User: What surface does this nanobody cover on its target, a bacterial glyoxalase?

Target sequence: MAKAKSAVPAGLHTVTPQLTLENAAQSIEWYKKALGAEEISRATGPDGKILHADLKIGNSHIYVNDAMMGGKGPKSLGGSPASFWIYVEDSDSVFNRAVAAGGRVADGPMGKMQDQFWGDRAGSLKDPEGYTWTIATRKEDLTPQEMKQRQDEWMKSSASRQPTHA

Starting nanobody: QVQLQESGGGLVQAGGSLRLSCAASGTNFIIIAAGWYRQAPGKERELVAGIPFGSGLSYADSVKGRFTISRDNAKNTVYLQMNSLKPEDTAVYYCAVVVSPGGSPPDLGLYWGQGTQVTVSS

Structure prediction before any mutation:
């Protein structure tokens, strides 16, 4: 056996999300079609259940597995306490592709793809399992002063607030 | 290669207790998920208790409060403590584990034990 070349494997970053899915095989196809995921590897158990799959999306990876041994995904839990922000070159293109592939535009003010006051062009959608993905492209780099001014104006003109990504 | 051996089953009177053990043998693996399943004659195998990926424990409604799943990582052993046993708990009990054989997630395997009979007399 050989020692590892690096403590952090090439191509990975310190944090890699691991998602439990109730139909991982189907969801992997959606991630490929919608988000441009590349399947790096897959380990399968009985009845075709996916024990682990490694998907590369842009410069990052996610791990996915089928619910088993009492595990539950967002469908069974009634939602997910975590969501994902991904930055892409053309958020309109990715967002439209994700909806066409069966993603559902998220409820609330962050769902619709639009220019956000903090400088992102962003919109949010649910994948087939119920995880939320915000698809964003950074359009403007704001100074702290500009950010505060825009936030103040947005607060005065609106009853709702959106998370900032600055 | 991982092999599982269940033990601790047998005949017990209603209201009694049993502790099932599932010892995993082999080299260079880590158990990352585990479960106990049972199958009564003519019925489908069902999950009784589980330690799924991540944290947390899961129990079938019929055994909540009576059964406890646990594990001892030093011994590579998964346990099922069964208290207040009922005749309806009579079944063959199977242990299952998902293991990572010394390397990260890409090389996972699912292994099943051969089963151990639990019979609860009224």
């Amino acid at each position: 056996m050989a020692k590892a070349k690096s403590a952090v494997p090439a191509g990975l970053h310190t944090v890699t999300p691991q998602l439990t899915l109730e139909n991982a095989a189907q969801s992997i196809e959606w991630y490929k079609k919608a988000l441009g995921a590349e399947e790096i590897s897959r380990a399968t158990g009985p009845d075709g259940k996916i024990l682990h799959a490694d998907l590369k999306i842009g410069n990052s990876h996610i791990y996915v597995n089928d619910a088993m041994m009492g595990g539950k995904g967002p469908k069974s839990l009634g939602g997910s306490p975590a969501s994902f922000w991904i930055y892409v070159e053309d958020s309109d293109s990715v967002f439209n592709r994700a909806v066409a592939a069966g993603g559902r535009v998220a409820d609330g003010p962050m769902g619709k793809m639009q220019d956000q006051f903090w400088g992102d062009r962003a919109g949010s959608l649910k994948d087939p399992e119920g995880y939320t993905w915000t698809i964003a492209t950074r359009k403007e780099d704001l100074t702290p002063q500009e950010m505060k001014q825009r936030q103040d104006e947005w607060m005065k003109s609106s009853a709702s607030r959106q998370p900032t990504h600055a | 290669q991982v092999q599982l051996q269940e033990s601790g089953g047998g005949l017990v009177q209603a209201g009694g207790s049993l502790r099932l053990s599932c010892a995993a043998s082999g080299t260079n693996f880590i158990i990352i998920a585990a479960g106990w399943y049972r199958q009564a004659p003519g019925k489908e195998r069902e999950l009784v208790a589980g330690i799924p990926f991540g944290s947390g424990l899961s129990y079938a409604d019929s055994v909540k409060g009576r059964f406890t799943i646990s594990r001892d990582n030093a011994k590579n052993t998964v346990y099922l403590q069964m208290n207040s046993l009922k005749p309806e708990d009579t079944a063959v009990y199977y242990c299952a584990v998902v293991v990572s054989p010394g390397g990260s997630p890409p090389d996972l395997g699912l292994y099943w034990g051969q089963g151990t009979q639990v019979t609860v007399s009224s």

Reply: It covers a patch of strands and an adjoining loop. CDR3 lies against the target's P46, L51 and H52, while CDR2 meets N65, M68, G70 and G71. The binder's L47 and V98 both touch the target's M69. Numbering is sequential along each chain, not by an antibody scheme. All structures and binding effects here are computed predictions, with no experiment behind them.

User: Each round alters the parent sequence, the best design so far. What does P to D at position 52 do?

Reply: The binder's P52, in CDR2, rests against the target's G70 and G71. The variant is expected to be a much weaker binder and is dropped. No reliable placement emerges, perhaps because these glycines offer no countercharge and CDR2 loses proline's rigidity.

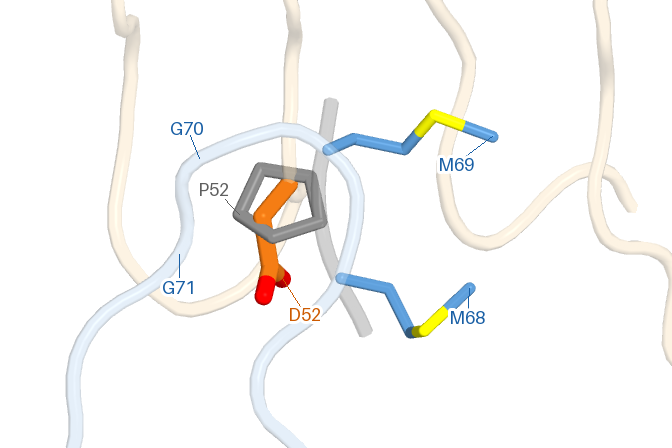
P to D at position 52 beside target M68 to G71, with the old side chain gray, the new one orange and target residues blue. In every panel, a dashed line is a polar contact in that particular model; the text counts only contacts that most of the models share.

User: What about A to H at position 33?

Reply: A33, in CDR1, only grazes the target's M69. Predicted binding is about the same, so the parent sequence stays. Histidine reaches M68 and M69, and the binder's Y37 meets M69, but its F53 leaves N65 and its V98 leaves M69. The gains and losses may cancel.

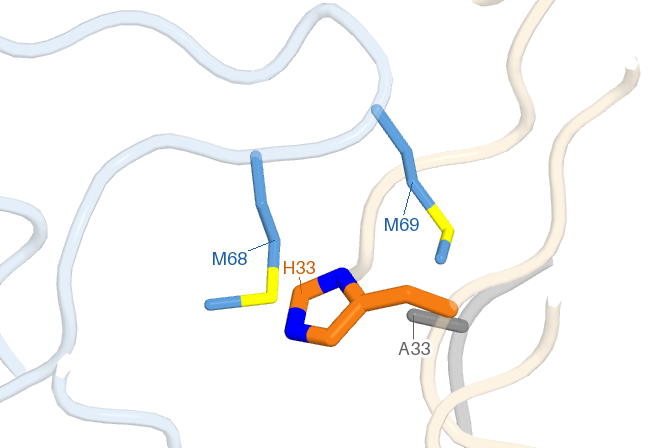
A to H at position 33, with target M68 and M69.

User: And P to A at position 106?

Reply: This CDR3 proline brushes the target's S41, A43 and H52. The variant is expected to be a stronger binder and becomes the parent sequence. Alanine makes the same faint contacts, so they don't explain the gain. Possibly the loop settles more easily without the ring.

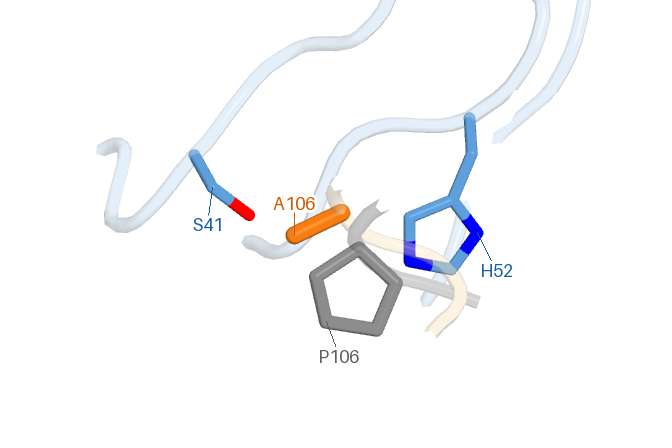
P to A at position 106, with target S41 and H52.

User: How does P to V at position 52 fare?

Reply: It replaces the ring lying against the target's G70 and G71. A much weaker binder is expected, and the substitution is discarded. The complex has no dependable arrangement. Valine is nonpolar and similar in size, which suggests that proline's shape or backbone constraint matters.

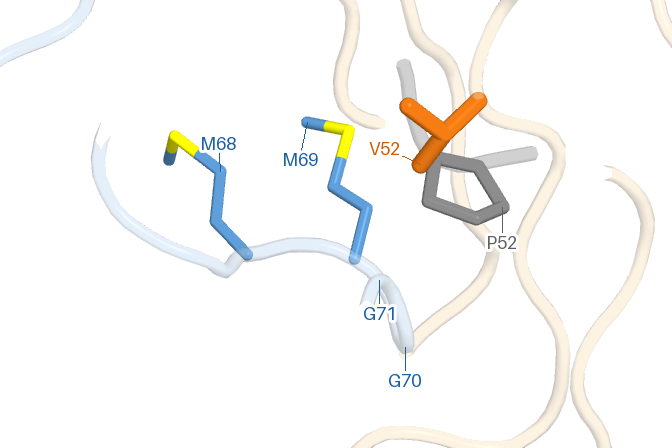
P to V at position 52, with target M68 to G71.

User: What if P to M at position 52, F to T at 53 and L to F at 108 come together?

Reply: In the parent sequence, P52 touches the target's G70 and G71, F53 now touches Q18, and L108 in CDR3 touches L51 and H52. The combination is expected to be a weaker binder and is not kept. M52 meets A67, M68 and G71, T53 has no lasting contact, and F108 retains only H52. Elsewhere, the binder's Y37 takes up M69 as V98 loses it, and its S55 meets G71 and hydrogen bonds to the K72 backbone. Losing the proline is a plausible cause, but no substitution is isolated.

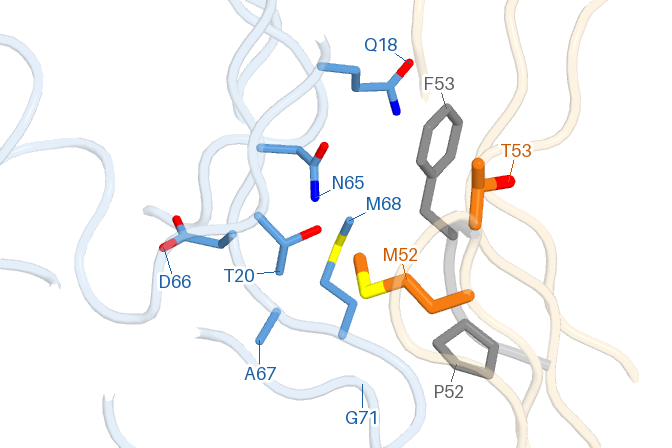
P to M at position 52 and F to T at 53, with target Q18, T20, N65 to M68 and G71.

User: What happens with G to Q at position 35?

Reply: G35, in CDR1, makes marginal contact with the target's M69. The variant is expected to be a far weaker binder, so glycine stays. It cannot be placed with confidence; glutamine may crowd the space that M69 occupies.

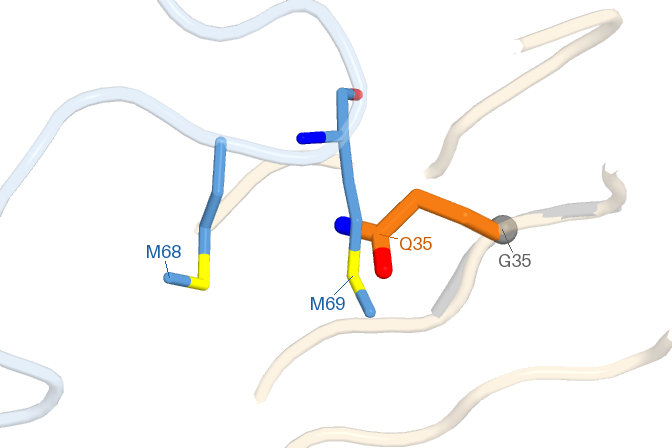
G to Q at position 35, laid onto the parent's pose, with target M68 and M69.

User: And A to G at position 33, with G to P at 35 and F to W at 53?

Reply: A33 and G35 skim the target's M69, and F53 lies against Q18. Together these are expected to give a much weaker binder, and none is retained. No convincing complex forms. Proline could distort its strand or tryptophan could be too bulky, but the effects cannot be separated.

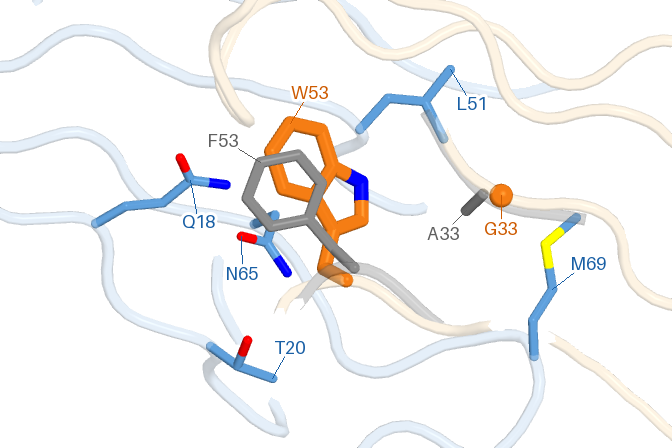
F to W at position 53 and A to G at 33, laid onto the parent's pose, with target Q18, T20, L51, N65 and M69.

User: What does A to F at position 96 do?

Reply: A96, at the base of CDR3, is just within reach of the target's M69. The expectation is a far weaker binder, so alanine remains. The nanobody adopts a different pose, with F96 against L51. The ring probably does not fit the original arrangement.

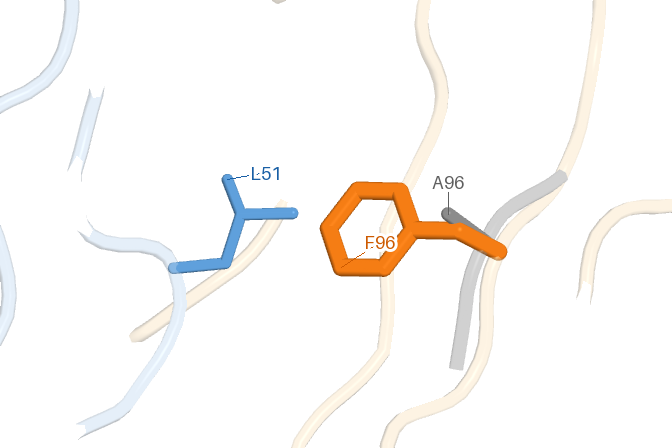
A to F at position 96, with the old binder laid onto the new pose and target L51 shown.

User: How about P to L at position 105?

Reply: P105, in CDR3, rests on the target's H52. The variant is expected to bind about equally well, and the parent sequence stands. Leucine keeps H52 and reaches Y63, though that extra nonpolar contact apparently adds little.

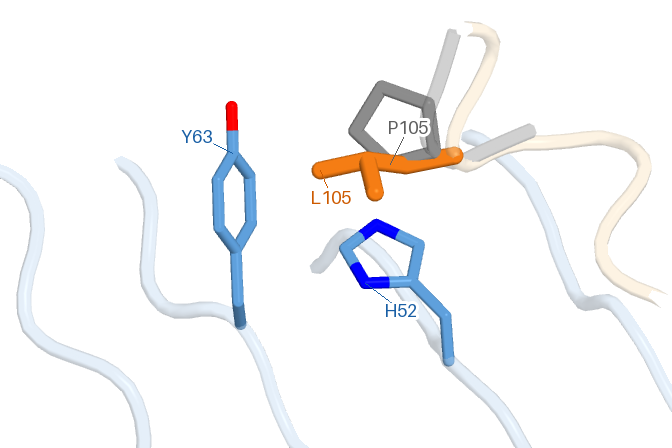
P to L at position 105, with target H52 and Y63.

User: And S to Q at position 55?

Reply: S55, in CDR2, has no persistent contact with the target. This substitution is expected to make a stronger binder and is carried forward. Glutamine lies against G71 and hydrogen bonds to the backbone of K72. Its length probably brings a polar group within easy reach of the loop's exposed backbone.

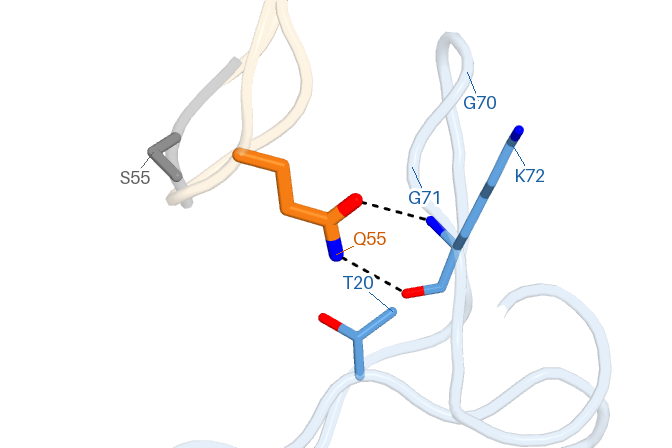
S to Q at position 55, with target T20, G70, G71 and K72.

User: What does P to L at position 105 do in this parent sequence?

Reply: The proline still touches the target's H52. Again no real change in binding is expected, and proline stays. Leucine spans H52 and Y63 as before, seemingly unaffected by the binder's Q55.

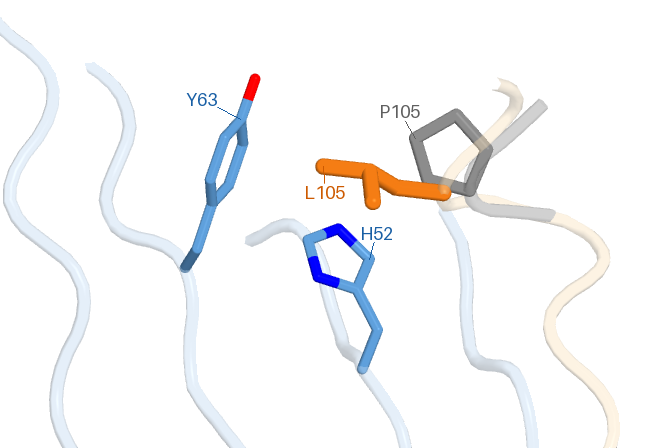
P to L at position 105, with target H52 and Y63.

User: What about F to I at position 53, P to L at 105 and L to F at 110 together?

Reply: F53 touches the target's Q18, P105 touches H52, and L110, in CDR3, now touches only P46. The result is expected to be a stronger binder, and all three enter the parent sequence. I53 meets N65, L105 meets H52 and Y63, and F110 bridges P46, L51, M68 and M69. An aromatic ring suits that nonpolar cluster and may contribute, but it is never tested alone. Since L105 alone is neutral, the gain likely involves position 53, position 110 or the combination.

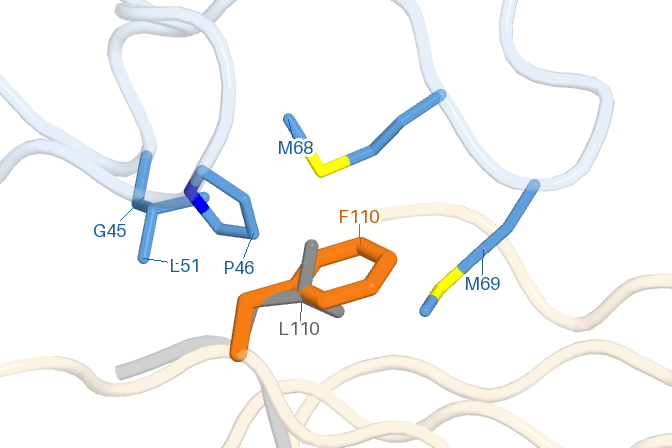
L to F at position 110, with target G45, P46, L51, M68 and M69.

User: What does D to G at position 107 change?

Reply: D107, in CDR3, makes no consistent target contact. The variant is expected to be neither a stronger nor a weaker binder and is left behind. Glycine also stays clear of the target, so the charge seems unimportant.

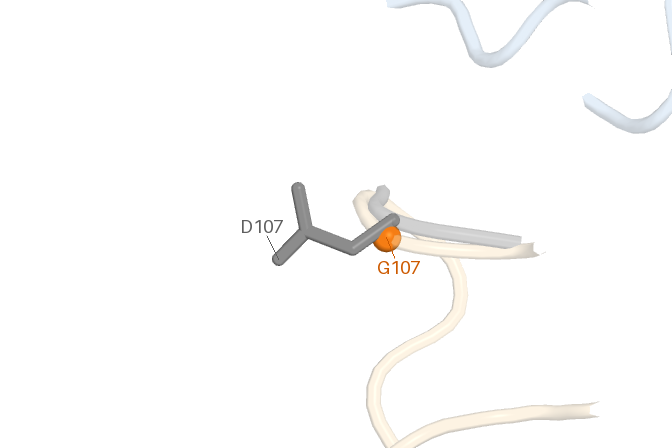
D to G at position 107, with no target residue close enough to draw.

User: And S to R at position 58?

Reply: S58, in CDR2, sits against the target's G70. Expected binding is essentially unchanged, so serine remains. Arginine keeps the contact and adds a hydrogen bond to the G70 backbone, perhaps offset by the cost of ordering a long side chain.

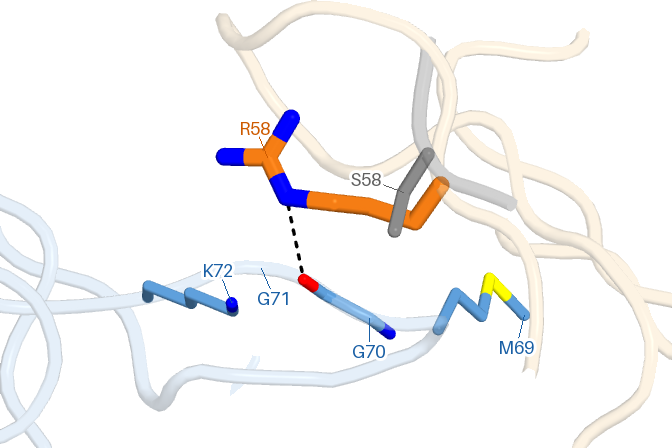
S to R at position 58, with target M69 to K72.

User: How does I to E at position 53 fare?

Reply: I53 contacts the target's N65. A comparable binder is expected, and isoleucine stays. Glutamate trades that contact for a hydrogen bond to Q18, suggesting that this polar edge accepts either kind of interaction.

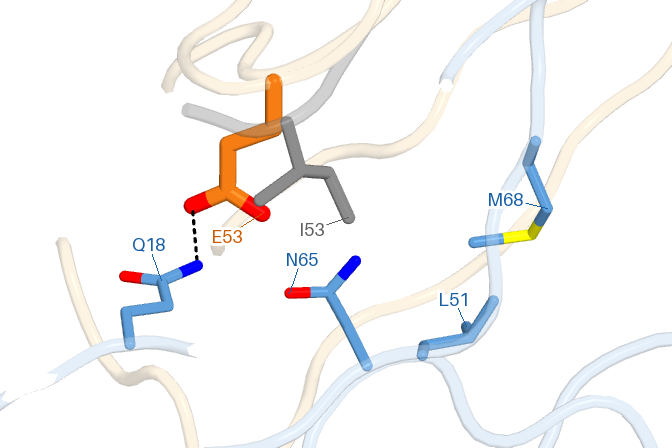
I to E at position 53, with target Q18, L51, N65 and M68.

User: What about P to G at position 52?

Reply: P52 still lies against the target's G70 and G71. The variant is expected to be a weaker binder, so proline is retained. Glycine only grazes M68, M69 and G71, although the binder's I53 gains L51 and M68, and its S58 hydrogen bonds to the G70 backbone. Like the other replacements here, glycine lacks the ring that probably both fits the target loop and steadies CDR2.

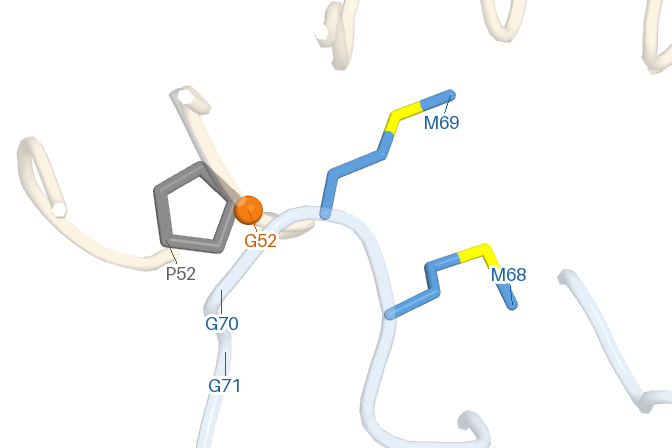
P to G at position 52, with target M68 to G71.

User: And L to M at position 105?

Reply: L105 touches the target's H52 and Y63. Binding is expected to stay about level, and leucine is kept. Methionine holds only H52, a further sign that reaching Y63 matters little.

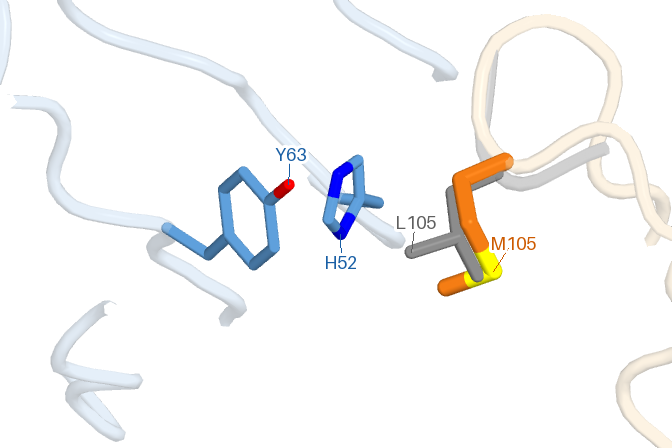
L to M at position 105, with target H52 and Y63.

User: Which design is best overall?

Reply: It has F to I at position 53, S to Q at 55, P to L at 105, P to A at 106 and L to F at 110. It is expected to be a much stronger binder than the starting nanobody, with a confidently predicted interface in which Q55 also hydrogen bonds to the target's T20.

Final sequence: QVQLQESGGGLVQAGGSLRLSCAASGTNFIIIAAGWYRQAPGKERELVAGIPIGQGLSYADSVKGRFTISRDNAKNTVYLQMNSLKPEDTAVYYCAVVVSPGGSLADLGFYWGQGTQVTVSS

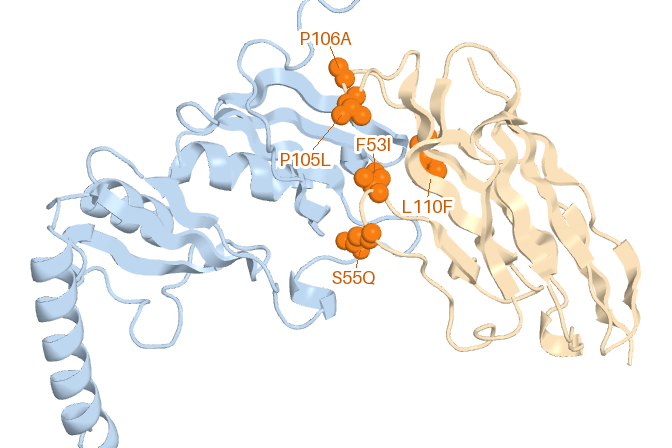
The whole final complex, with the target pale blue, the binder pale orange and side chains that differ from the start as orange spheres.

User: So what does this target want from a binder?

Reply: The predictions favor nonpolar side chains over the target's A43, P46, L51, H52, M68 and M69, supplied by the binder's L47, V98, L108 and F110, though none is tested alone. Along the target's G70 to K72, they favor proline at binder position 52 and a glutamine at 55 that reaches the backbone. Alanine is preferred to proline at 106.

There is latitude elsewhere: isoleucine or glutamate at 53, proline, leucine or methionine at 105, and the single substitutions tried at 33, 58 and 107. The predictions argue against replacing P52 or adding bulk at binder positions 35 and 96, where small residues appear to leave room for the target's M69.